The binder covers a surface of a Vibrio DUF4144 family protein where hydrophobic side chains lie beside acidic loops. It is a nanobody, numbered sequentially along its chain rather than by an antibody scheme.

Target sequence: MKTINKIIWPAVIHLSGDDELISVADEDALTPLLDWRYTEQDRLMDADGRCFVLTPELGFANHSISVNEASELVQKHTFNEGQVCVTKIFFNTIKDAWRAI

Starting nanobody: QVKLEESGGGSVQTGGSLRLTCAASGRTDSIKIMGWFRQAPGKEREFVSGIVAKSGRTGYADSVKGRFTISRDNAKNTVDLQMNSLKPEDTAIYYCAAKRSYDLYMTVETMDYWGQGTQVTVSS

Predicted complex (target, then binder):
């Protein structure tokens, strides 16, 4: 892995056009997922909300998400897995949001 | 229940090609990802290739990238593995596998359904 910035774990993978998130606990968990082919719109999002392109270089995508955006992503993921929640889900940190996945 | 049946195994010389087919039957509407694993003598079963049913996204183990191609026919519920430039190291029992969850972790422990396997032998 040749990133300039160290990825802060845990992270998630968000496939463009999909509501399901893929949990990535650490670098060892990421390694087998790099066997898959990704598009330029797919993202790895770390515990600080920094977005990376899913290439072997894991280049920073010059974008970071907010905790509110992370909370919305978790809400959509939970809905897609059939876990219906009548209360909107909020997290205090992005790390806490990813841990709920 | 889902049943997976492999076909197309056999013996070839180094540099040869084989095409494996996996036919899925039963309640196949729940399958999210299909793929191939292999087990060489004395080794653990390992991931070879996978394909996501909905999107057609593919993945390959490093050892087979550029030589193997996975493809799917949704109408027939079949998945093919085209294996080119075969090496003696590719000798193994090849297993079709499928899972109902939509995550990309392809391990023996994450797969829900398995075929019985088909032998591929590559002679030097």
């Amino acid at each position: 892995m040749k990133t300039i910035n160290k990825i802060i774990w845990p992270a998630v993978i968000h496939l463009s056009g999909d509501d399901e998130l893929i949990s990535v606990a650490d670098e060892d968990a990421l390694t087998p997922l790099l066997d898959w082919r990704y598009t330029e719109q797919d993202r790895l999002m770390d515990a600080d909300g920094r977005c990376f392109v899913l290439t072997p270089e894991l280049g920073f995508a010059n974008h970071s998400i907010s905790v509110n955006e992370a909370s919305e992503l978790v809400q959509k993921h939970t809905f897609n897995e059939g876990q219906v929640c009548v209360t909107k889900i909020f997290f205090n940190t992005i790390k806490d949001a990813w841990r709920a996945i | 229940q889902v049943k997976l049946e492999e076909s197309g195994g056999g013996s070839v010389q180094t540099g040869g090609s084989l095409r494996l087919t996996c036919a899925a039957s039963g309640r196949t509407d729940s399958i999210k990802i299909m793929g191939w694993f292999r087990q060489a003598p004395g080794k653990e079963r390992e991931f070879v290739s996978g394909i996501v049913a909905k999107s057609g996204r593919t993945g390959y183990a490093d050892s087979v990238k550029g030589r193997f191609t996975i493809s799917r026919d949704n109408a027939k519920n079949t998945v093919d593995l085209q294996m080119n430039s075969l090496k003696p190291e590719d000798t193994a029992i090849y297993y079709c596998a499928a899972k109902r969850s939509y995550d990309l972790y392809m391990t023996v422990e994450t797969m829900d359904y398995w075929g019985q396997g088909t032998q591929v032998t590559v002679s030097s």

Initially, binder Ile33, Val52, Leu104 and Met106 gather around target Trp36, while CDR2 and the adjoining framework form backbone hydrogen bonds with target Asp35 and Arg37. All structures and binding changes are computed, and none is confirmed by measurement. Each candidate is made from and compared with the parent, the best design so far. Mutations are always in the binder.

The first candidate, I51W/T58W/L104I, is predicted to associate far less readily than the parent and has no reliable pose. In the parent, Leu104 lies against target Ile22, Trp36 and Tyr38, and Thr58 pairs with the backbone of target Arg37. Altered branching or the bulky tryptophans could disturb this fit.

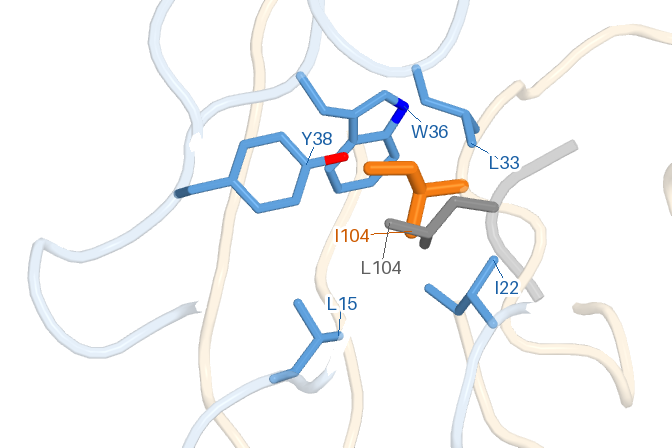
L104I near target Ile22, Trp36 and Tyr38, with the old side chain gray, the new one orange and target residues blue. The close-ups each come from a single predicted structure, whose polar contacts are dashed; the text follows the consensus of the predictions, so the two can differ.

For G50Y/L104A/Y105R, the computed outcome is a large loss, with no dependable placement. Alanine shortens the hydrophobic side chain at 104, arginine brings charge where Tyr105 meets target Ala29 and Leu33, and tyrosine may crowd position 50 beside target Trp36.

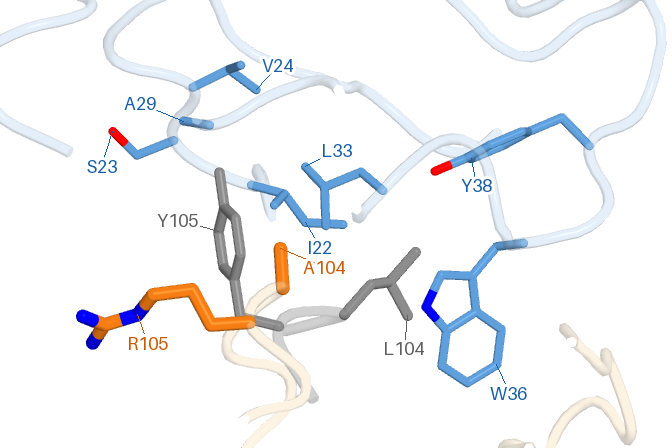
L104A and Y105R, laid onto the parent's pose, near target Ile22, Leu33 and Trp36.

I51Y/D103W/Y105W makes the nanobody a far poorer predicted binder, and its position is uncertain. Ile51 and Asp103 only graze the target in the parent, so large aromatic rings there may distort the binder's own loops.

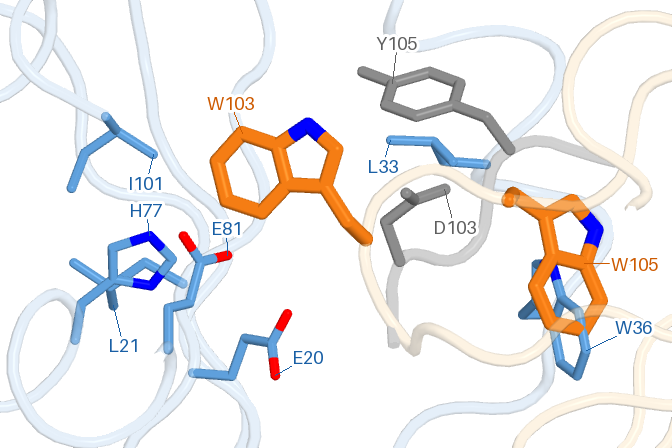
Y105W and D103W, laid onto the parent's pose, near target Glu20, Leu33 and Trp36.

G50N/Y105L sharply lowers predicted affinity and leaves the complex unresolved. Leucine cannot make the hydroxyl hydrogen bond of Tyr105 to the backbone of target Ser23, and asparagine may not fit in place of Gly50.

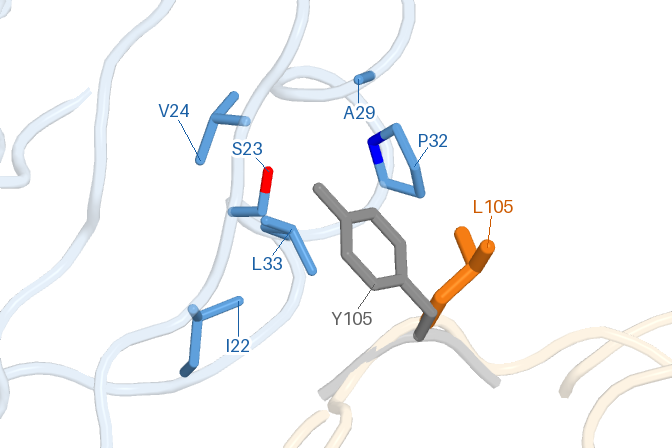
Y105L, laid onto the parent's pose, near target Ser23, Ala29 and Leu33.

With R57K/G59P/L104I, the nanobody is expected to bind far less avidly, and no convincing pose emerges. The parent's Arg57 rests on target Leu15 and forms a salt bridge with target Asp42. Lysine keeps the charge with less reach, while proline may strain the neighbouring backbone pairing.

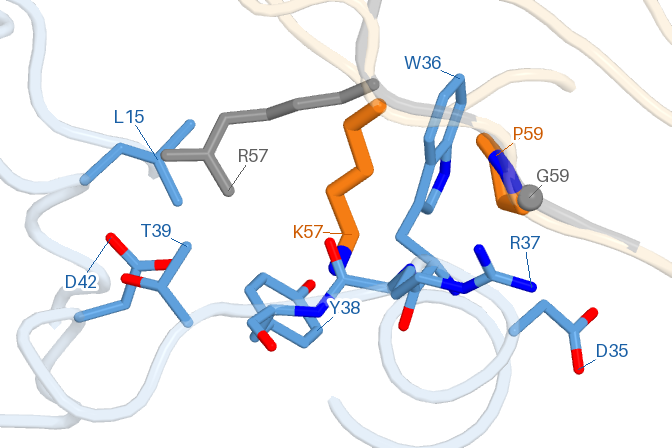
R57K and G59P, laid onto the parent's pose, near target Leu15, Trp36 and Asp42.

The T58D/M106T variant is predicted to associate about as readily as the parent and is not retained. Asp58 keeps the backbone bond to target Arg37 and adds a salt bridge to it, while Thr106 still touches target Trp36. The charge pair may contribute little, or the smaller residue at 106 may offset it.

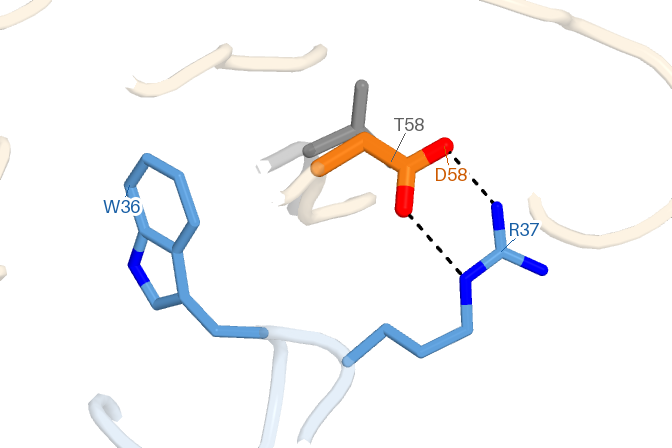
T58D beside target Trp36 and Arg37.

The modelled outcome of I33P/R57S/L104M is a large loss, without a trustworthy pose. Serine gives up the salt bridge to target Asp42, and the other mutations reshape side chains that contact target Trp36. Their effects cannot be separated.

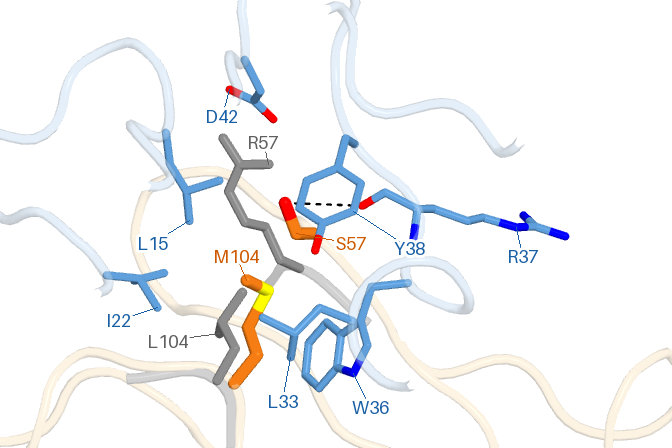
L104M and R57S near target Leu15, Trp36 and Asp42.

K32R/Y102K makes the nanobody a better predicted binder and becomes the parent. Lys32 has no persistent contact, whereas Arg32 forms a salt bridge with target Glu20. Tyr102 contacts target Asp18 and Glu20; Lys102 forms a salt bridge with Asp18, bonds to the Glu20 backbone and also reaches target Ile22. Positive charge plausibly suits this acidic loop, although neither mutation is isolated here.

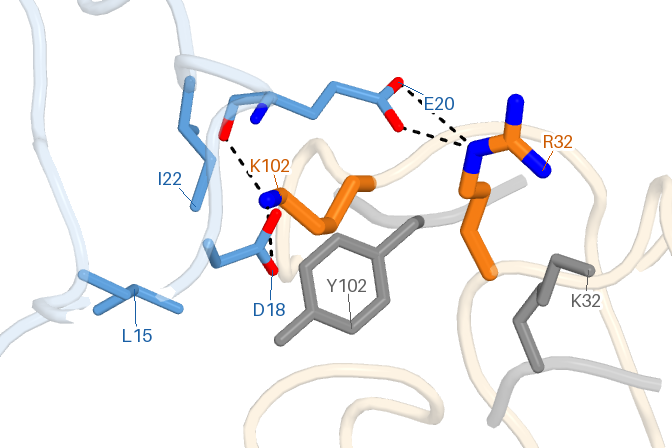
Y102K and K32R near target Asp18, Glu20 and Ile22.

R32Y/V52R/Y105L greatly lowers predicted affinity, and the binder cannot be placed reliably. It removes the charge facing target Glu20, puts arginine where Val52 sits against hydrophobic target Leu15 and Trp36, and removes the Tyr105 hydroxyl, now bonded to the backbone of target Ala29.

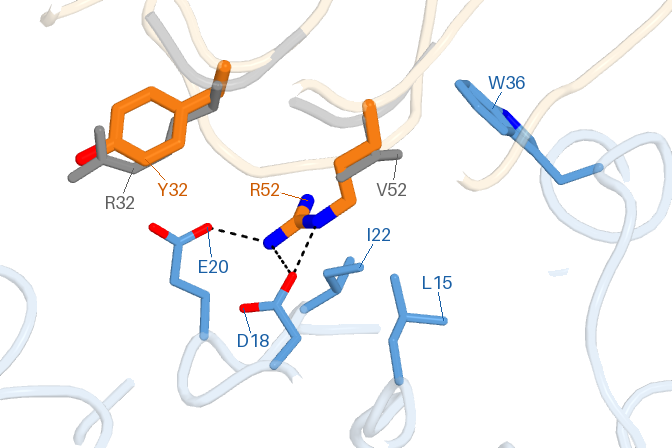
V52R and R32Y near target Leu15, Glu20 and Trp36.

With K102L, the nanobody is expected to bind more avidly, and this mutation is carried forward. Leucine gives up lysine's salt bridge to target Asp18 and its hydrogen bond but keeps the packing against target Glu20 and Ile22. Hydrophobic fit therefore appears to matter more than charge at 102.

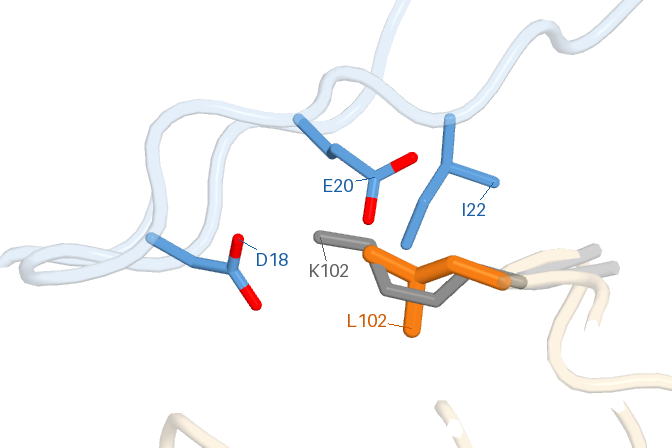
K102L beside target Asp18, Glu20 and Ile22.

The L102P variant is predicted to associate less readily than the parent. Proline still touches target Glu20 but no longer reaches target Ile22. That lost contact is a likely cause, though proline may also constrain CDR3.

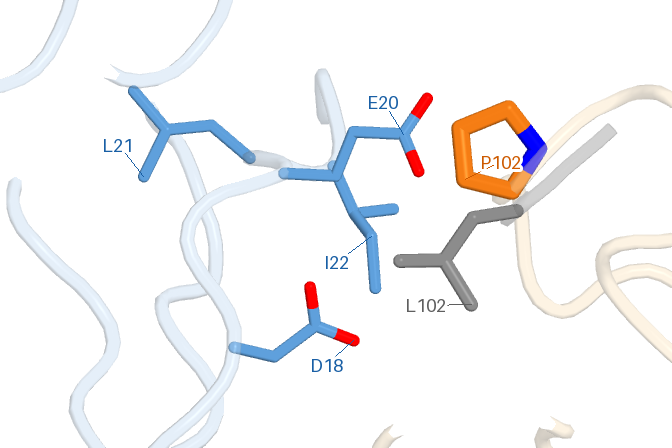
L102P beside target Glu20 and Ile22.

For L104F/Y105D, the computed outcome is a large loss. Phe104 stays in the hydrophobic patch and reaches target Leu33 but loses the backbone hydrogen bond to target Trp36. Asp105 abandons tyrosine's contacts with target Ala29, Pro32 and Leu33, and binder Val52 loses contact with Trp36. Both excess bulk and misplaced charge could contribute.

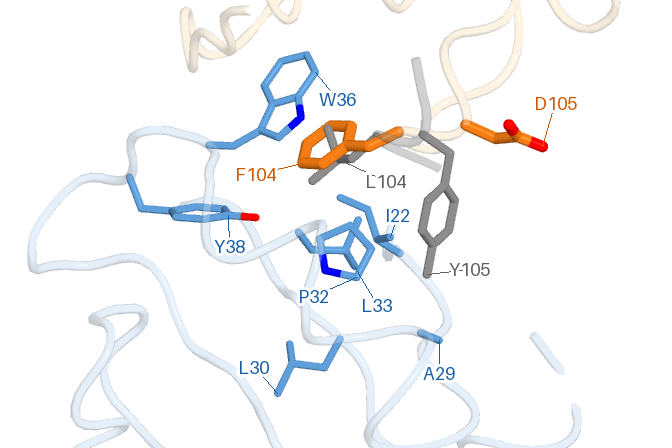
L104F and Y105D near target Ile22, Leu33 and Trp36.

R32Y alone makes the nanobody a far poorer predicted binder. Tyrosine still lies against target Glu20, but a hydrogen bond replaces the salt bridge, and binder Asp62 comes close to the like-charged target Asp35. Since the original lysine makes no lasting contact, position 32 seems to need arginine's reach as well as its charge.

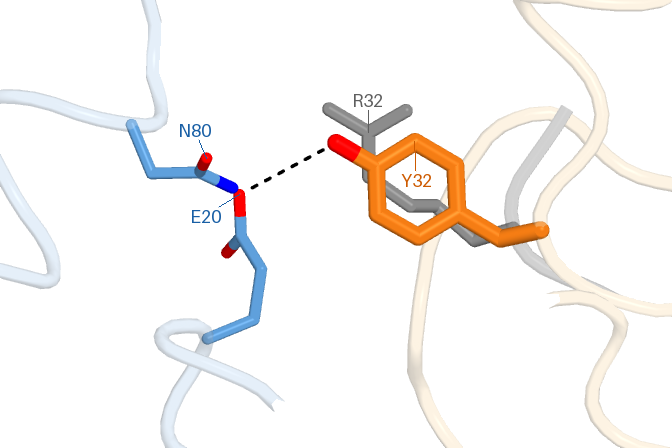
R32Y near target Glu20 and Asn80.

S55A/G59T/Y105I raises predicted affinity and becomes the parent. Gly59 only brushes target Trp36, whereas Thr59 packs against it and hydrogen-bonds to the backbone of target Asp35. Ala55 keeps serine's contact with target Leu15, and Ile105 loses most of tyrosine's contacts. Thr59 is the most plausible source of the gain, but it is not tested alone.

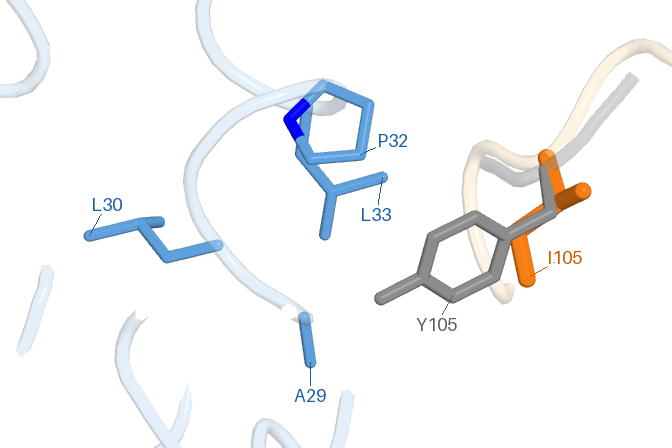
Y105I near target Ala29, Pro32 and Leu33.

With K54R, the nanobody is expected to bind about as avidly as the parent, which stays in place. Arginine keeps lysine's contact with target Asp18 and adds a salt bridge to it and a hydrogen bond to target Asn80. These bonds may barely repay the cost of displacing water.

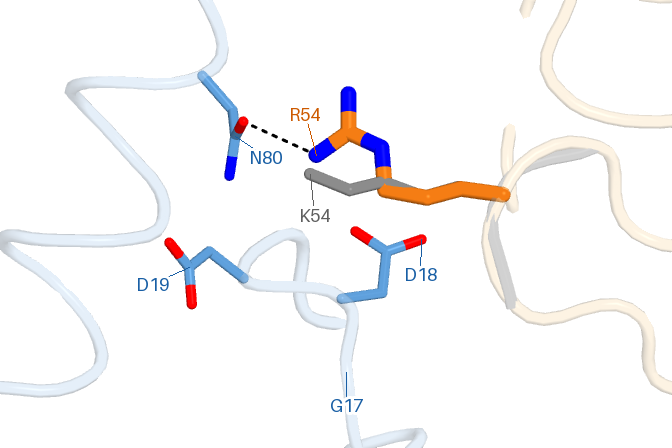
K54R near target Asp18 and Asn80.

The I51V/D103F/M106T variant is predicted to associate far less readily and has no settled pose. Thr106 was tolerated in an earlier combination, which points tentatively to 51 or 103. Both barely meet the target, so direct contacts do not explain the loss.

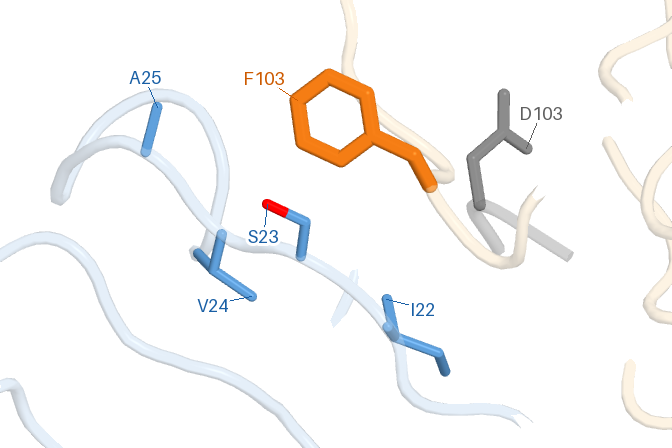
D103F near target Ile22, Ser23 and Val24.

The modelled outcome of V52L/A55E/L104Y is a large loss, with the binding geometry undetermined. Larger side chains at 52 and 104 may overfill the space around target Trp36, and Glu55 places a charge against target Leu15, near the acidic loop.

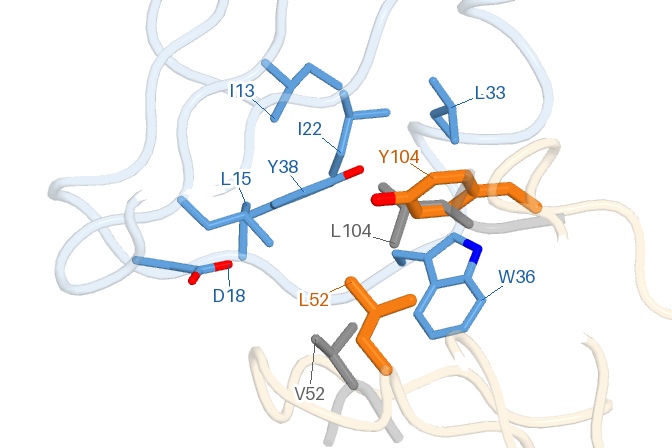
L104Y and V52L near target Leu15, Ile22 and Trp36.

G50I/K54R makes the nanobody a far poorer predicted binder. Arg54 repeats the contacts it makes alone, when it is neutral, so G50I is the likely cause. Ile50 presses on target Trp36, which glycine only skims, suggesting that the added contact amounts to crowding.

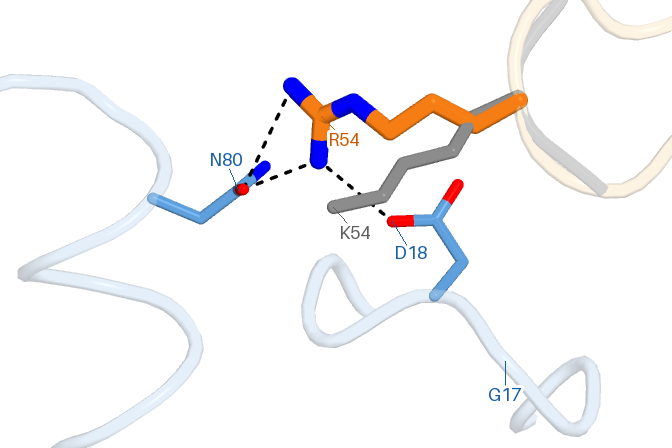
K54R beside target Gly17, Asp18 and Asn80.

K54S/L102A/D103S lowers predicted affinity. Ser54 trades packing on target Asp18 for a hydrogen bond, and Ser103 remains marginal to the interface. Ala102 loses target Ile22, as proline does, which is consistent with a need for a longer side chain there.

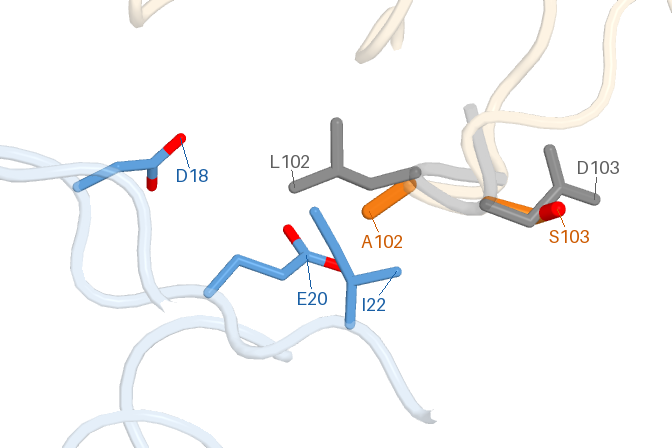
L102A and D103S near target Asp18, Glu20 and Ile22.

The best design overall carries K32R/S55A/G59T/Y102L/Y105I. It is predicted to bind far better than the starting nanobody, and its interface is modelled with confidence.

Final nanobody: QVKLEESGGGSVQTGGSLRLTCAASGRTDSIRIMGWFRQAPGKEREFVSGIVAKAGRTTYADSVKGRFTISRDNAKNTVDLQMNSLKPEDTAIYYCAAKRSLDLIMTVETMDYWGQGTQVTVSS

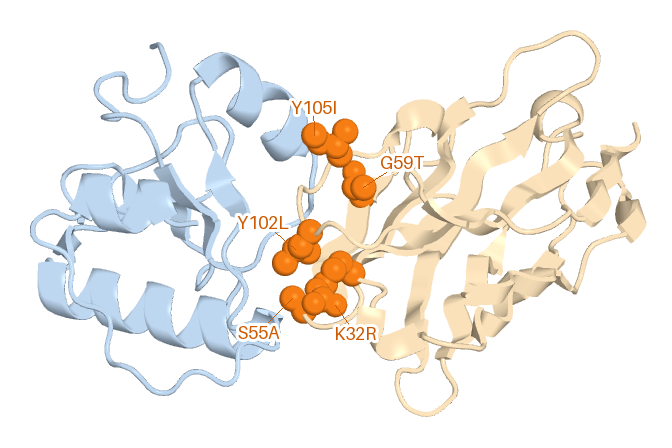
The final complex, with the target pale blue, the binder pale orange and side chains that differ from the start as orange spheres.

The predictions favor a close hydrophobic fit around target Trp36, supplied by binder Val52, Thr59, Leu104 and Met106, with glycine left at 50. Leu104 also spans target Ile22, Leu33 and Tyr38. Every candidate that replaces it fares far worse, although always alongside other mutations. Position 102 does best with leucine, which reaches target Ile22, and small Ala55 sits against target Leu15.

Around this core, the favored polar contacts are binder Arg32 with target Glu20, binder Arg57 with target Asp42, and hydrogen bonds from binder Thr58 and Thr59 to the target backbone at Arg37 and Asp35. Position 54 accepts lysine or arginine, and 105 need not be aromatic. The predictions argue against losing the charge at 32, shortening 102, or adding bulk at 50, 52 or 104, and extra salt bridges from 54 or 58 bring no evident gain.